Biochemist: The target is a DNA-binding MarR family transcriptional regulator from Actinomycetes.

Target sequence: MCQAVWSTTVSTSEPPRVPPAGSAFLLTQLGTHAASAFAERIARLDLTPPQTGLLRVVASEPGRSQQALAQQLGTPPTRLVALVDGLEERGLLERRRNPGDRRLHAVHLGPAGEKLMGEIRDVAREHDDAVLAPLDDDERARLRELLGKLADAHGLTPGVHPGYRHLGAPDAKGAPGDQAS

Starting minibinder: SILKTIVEELRRAAEKATTLEEFEAIARALSRALLILEAQMDEAEERRERARARGDRREEREAEEELRELSDIVWDALNLLTYAKDAIKRLQ

Structural biologist: Every structure and change in binding described here is predicted, not measured.

Biochemist: The first step pairs L34Q with E38L. What happens?

Structural biologist: Binder Leu34 grazes target Thr78, while binder Glu38 packs against it and hydrogen-bonds to it. The pair ranks far worse, with no reliable pose. Losing the hydrogen bond may matter, but the edits can't be separated.

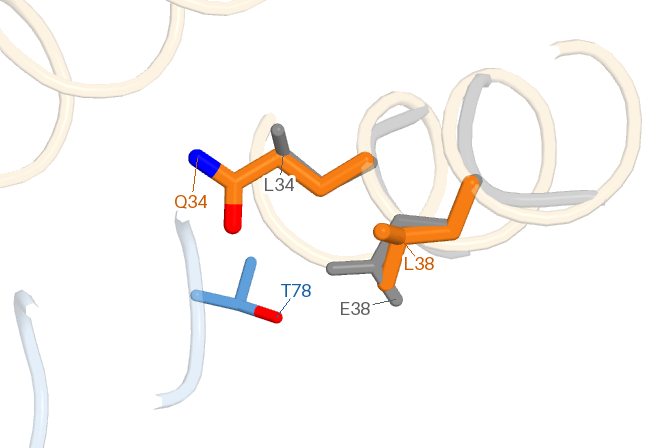
L34Q and E38L are overlaid on the earlier pose near target Thr78, with old side chains gray, new ones orange and target residues blue. Throughout, dashed lines are the polar contacts of just the one model drawn; a bond that most other predictions lack is treated as absent in the text.

Biochemist: What about S31I?

Structural biologist: Ser31, on the binder's second helix, has no lasting target contact. The ranking hardly moves. The pose shifts, but isoleucine finds no partner either, so the start remains the current lead.

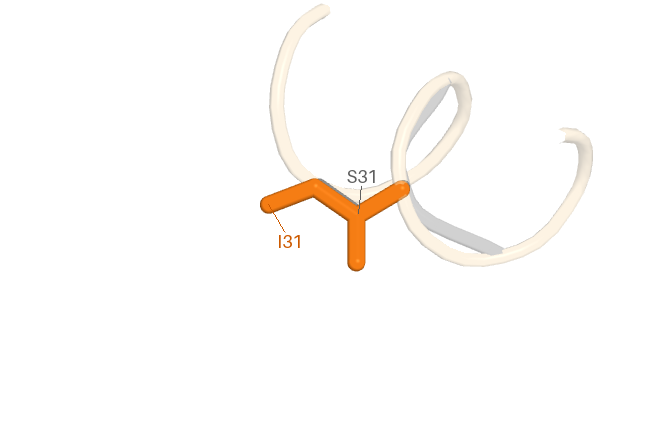
S31I is shown with the old binder overlaid on the new pose.

Biochemist: And L78A with R90A?

Structural biologist: On the binder's third helix, Leu78 rests against target Pro77, Thr78 and Val81, and Arg90 lies near the like-charged target Arg97. This variant ranks far worse and can't be placed confidently. Lost leucine packing may outweigh any relief of repulsion, though neither edit is tested alone.

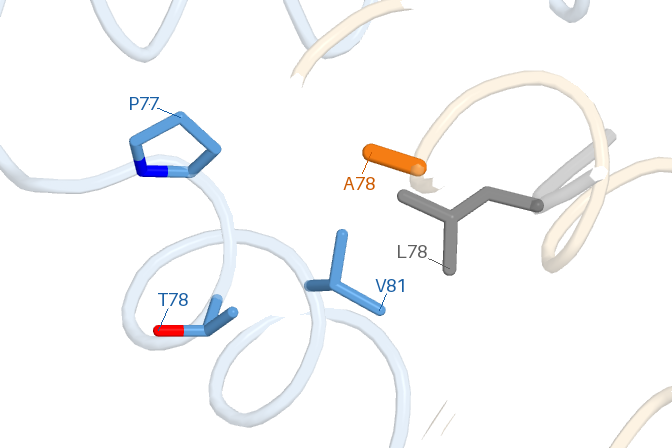
L78A is shown beside target Pro77, Thr78 and Val81.

Biochemist: How does Y83D fare?

Structural biologist: Binder Tyr83, on the third helix, only brushes target Arg97. The edit ranks better and gives us a new current lead. Asp83 forms a salt bridge with that arginine, and in the shifted pose binder Asn79 hydrogen-bonds to target His105. Pairing opposite charges probably drives the gain.

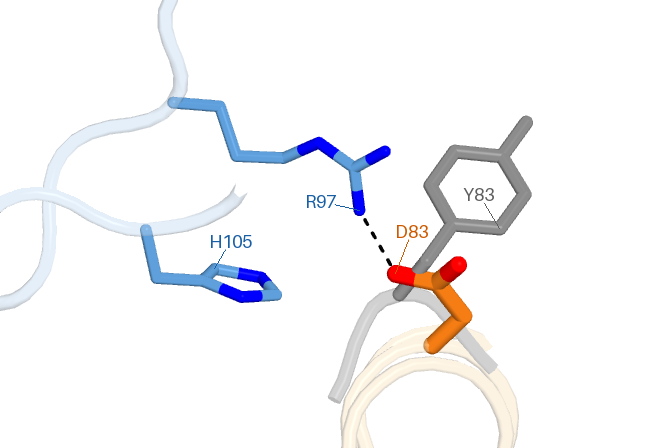
Y83D is shown with target Arg97 and His105.

Biochemist: What does K85Y do?

Structural biologist: Binder Lys85 makes a salt bridge with target Asp85. With tyrosine, the design ranks worse. The pose moves and the ring holds no steady contact, suggesting that the charge pair is useful.

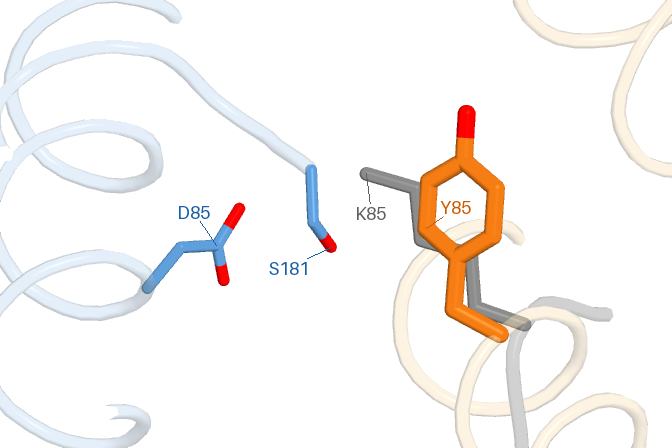
K85Y is shown with target Asp85 and Ser181.

Biochemist: And L78R?

Structural biologist: Binder Leu78 still sits against target Pro77, Thr78 and Val81. Arginine ranks far worse. No dependable pose emerges, plausibly because a long, charged side chain suits this largely nonpolar patch poorly.

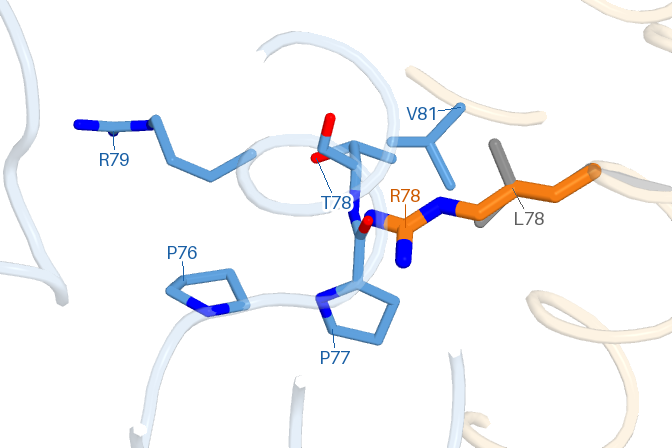
L78R is overlaid on the earlier pose near target Pro77, Thr78, Arg79 and Val81.

Biochemist: What comes of E38H?

Structural biologist: In the current lead, binder Glu38 only skims target Thr78. This step ranks worse. The pose shifts, and histidine both packs against that threonine and hydrogen-bonds to it, so the contacts don't explain the decline.

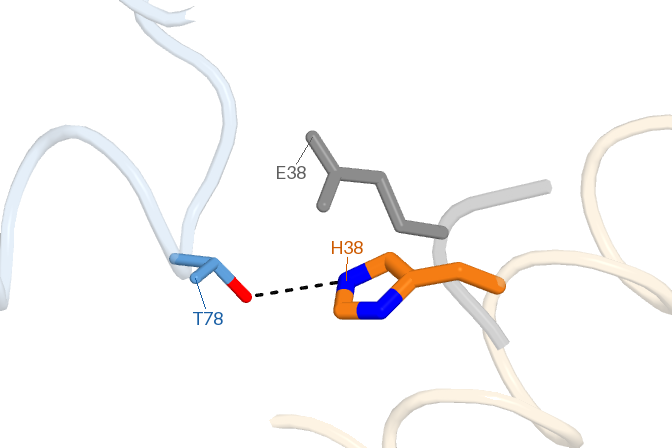
E38H is shown beside target Thr78.

Biochemist: How about L78Q?

Structural biologist: This again replaces the binder leucine lying against target Pro77, Thr78 and Val81. The result ranks worse. In an altered pose, glutamine hydrogen-bonds to Thr78 and still meets Val81, but leaves Pro77. A polar bond apparently can't replace leucine's nonpolar fit.

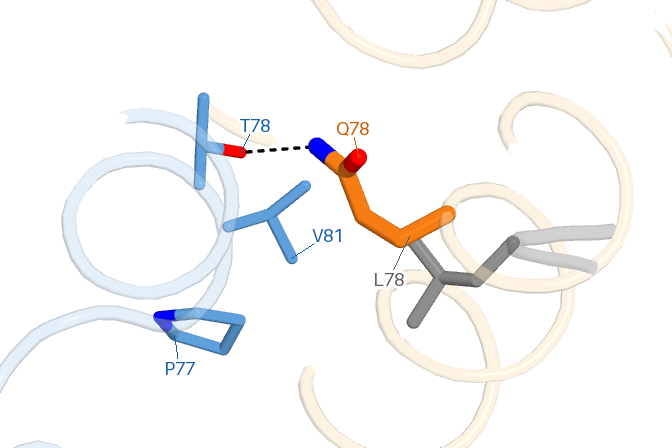
L78Q is shown with target Pro77, Thr78 and Val81.

Biochemist: What happens with W75H?

Structural biologist: Trp75, on the binder's third helix, spreads across target Gln66, Gln67, Ala70, Pro77 and Val81. Histidine ranks far better and is carried forward. It packs against target Gln67 and Leu104, and the binder resettles. Binder Leu35 now meets target Thr78, binder Glu38 meets target Pro76, and binder Ser71 hydrogen-bonds to target Gln67.

Meanwhile, binder Leu78 loses target Thr78 and Val81, and binder Asn79 loses its bond to target His105. Despite its broad contact, the bulky tryptophan may have kept the helices from a better overall fit.

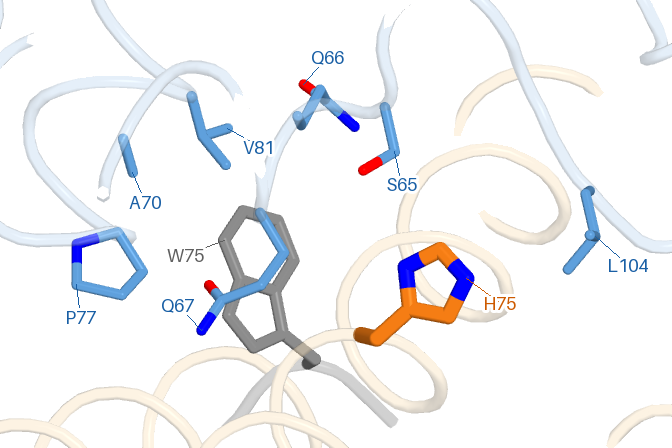
W75H is shown among target residues including Gln66, Gln67, Pro77 and Leu104.

Biochemist: And E38H on this background?

Structural biologist: Binder Glu38 now lies against target Pro76 and Pro77 and hydrogen-bonds to Thr78. Here the edit ranks far worse, leaving no trustworthy pose. Glutamate probably suits this spot at the start of a target helix, where negative charge is often favorable.

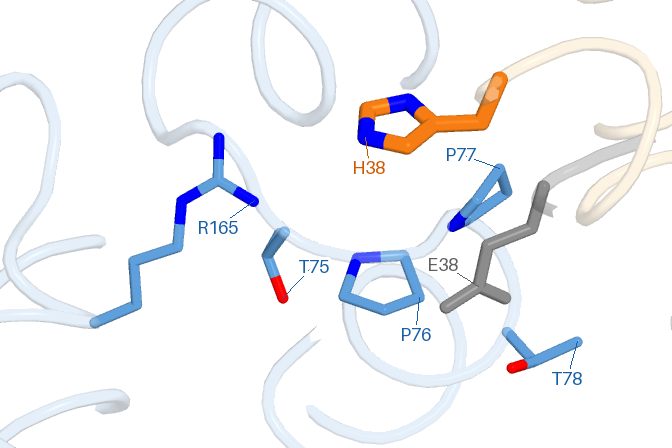
E38H is shown with target Thr75, Pro76, Pro77, Thr78 and Arg165.

Biochemist: What about M41E together with L81R?

Structural biologist: Binder Met41 lightly touches target Gln67, and binder Leu81 just reaches target Val81. Together the edits rank far worse, and the binder has no convincing placement. Putting charge beside the valine could be costly, but either edit might be responsible.

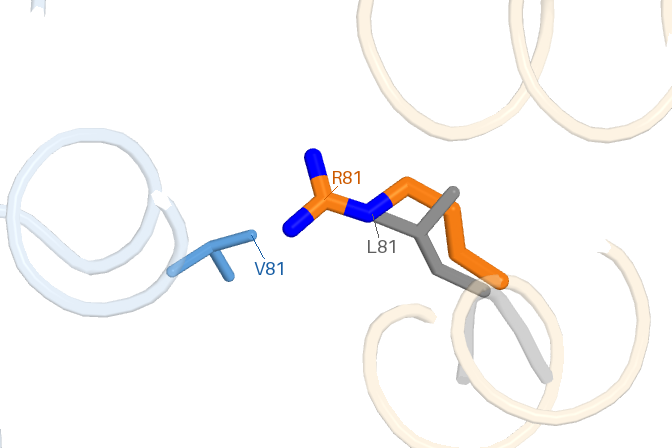
L81R is overlaid on the earlier pose beside target Val81.

Biochemist: How do S31I and H75D do together?

Structural biologist: Binder Ser31 still lacks a steady partner, while binder His75 leans on target Gln67 and Leu104. The combination ranks better, and both edits enter the current lead. Asp75 keeps the Gln67 contact and hydrogen-bonds to target Ser65, and binder Leu81 settles against target Val81.

A small hydrogen-bond acceptor seems to suit these polar neighbors. Aspartate is the likelier contributor, since Ile31 makes no stable contact and changed little by itself, though that was on the starting design.

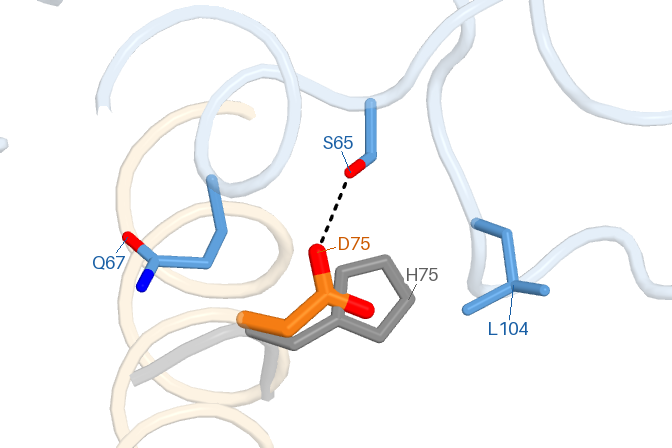
H75D is shown near target Ser65, Gln67 and Leu104, with the old binder overlaid on the new pose.

Biochemist: And R57M?

Structural biologist: Arg57, early in the binder's third helix, has no persistent target contact. The variant ranks about the same and isn't kept. Although the pose shifts, methionine also stays unengaged, which probably explains the indifference.

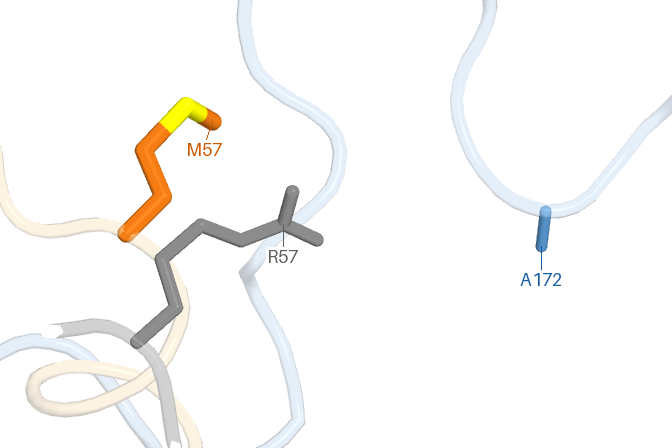
R57M is shown with target Ala172.

Biochemist: What follows from E60Y with N79Q?

Structural biologist: Binder Glu60 has no regular target partner. Binder Asn79 nestles against target Arg103, Leu104 and His105, hydrogen-bonding to the His105 backbone. This step ranks far worse. Gln79 scarcely reaches those residues, while Tyr60 hydrogen-bonds to target Asp171 and packs against it, Gly174, Ala175 and Pro176.

In the shifted pose, binder Asp75 switches its hydrogen bond from target Ser65 to Gln67, which also gains a backbone hydrogen bond with binder Ser71. Glutamine's extra length may spoil a close fit, or tyrosine may draw the binder out of position.

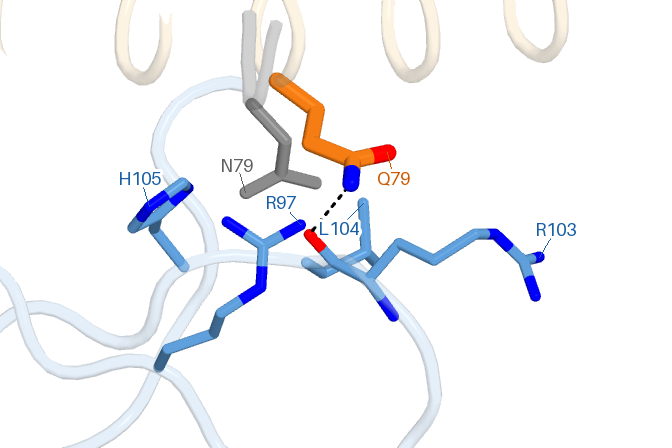
N79Q is shown with target Arg97, Arg103, Leu104 and His105.

Biochemist: How does A53R fare?

Structural biologist: Ala53, on the binder's second helix, makes no sustained target contact. The ranking is essentially unchanged. Arginine gains no partner, presumably being too far from the target, and the current lead stands.

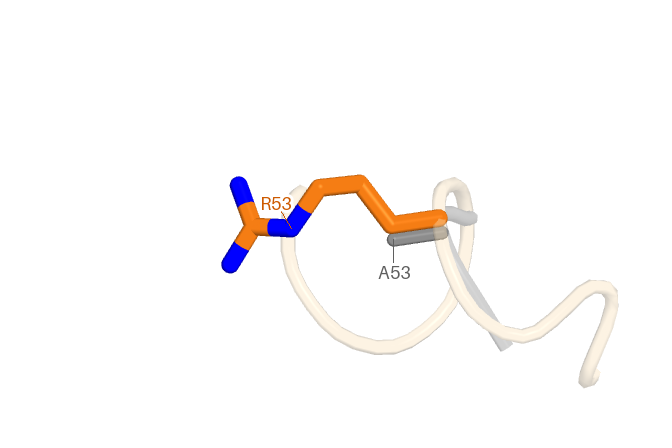
A53R is shown with the old binder overlaid on the new pose.

Biochemist: Which design comes out best overall?

Structural biologist: The one carrying S31I, W75D by way of histidine, and Y83D. It ranks far better than the start, and its interface is confidently predicted.

Its sequence: SILKTIVEELRRAAEKATTLEEFEAIARALIRALLILEAQMDEAEERRERARARGDRREEREAEEELRELSDIVDDALNLLTDAKDAIKRLQ

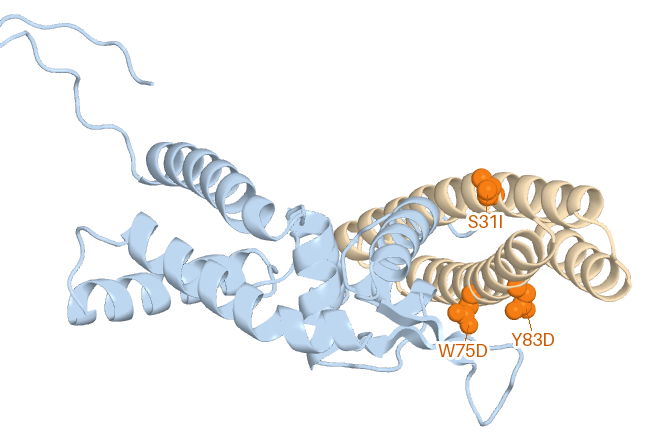
The whole final complex is shown with the target pale blue, the binder pale orange and side chains that differ from the start as orange spheres.

Biochemist: So what does this target want from a binder?

Structural biologist: The predictions favor nonpolar packing surrounded by well-matched polar groups. Binder Leu34, Leu35, Val74, Leu78 and Leu81 cover the target's Pro77, Thr78 and Val81 patch, with binder Glu38 hydrogen-bonding to Thr78.

Short polar side chains are favored along the third helix: binder Ser71 bonds to target Gln67 and Gln71, Asp75 to target Ser65, Asn79 to the target's His105 backbone, and Thr82 to target Gln66. Of these, only position 75 is varied alone. Complementary charges complete the interface, with binder Asp83 facing target Arg97 and binder Lys85 facing target Asp85.

The predictions argue against tryptophan at binder position 75, polar or charged replacements for Leu78, histidine at 38, and giving up the Lys85 salt bridge. They also caution against judging an edit by its own contacts, since the fit of the whole binder can change with it.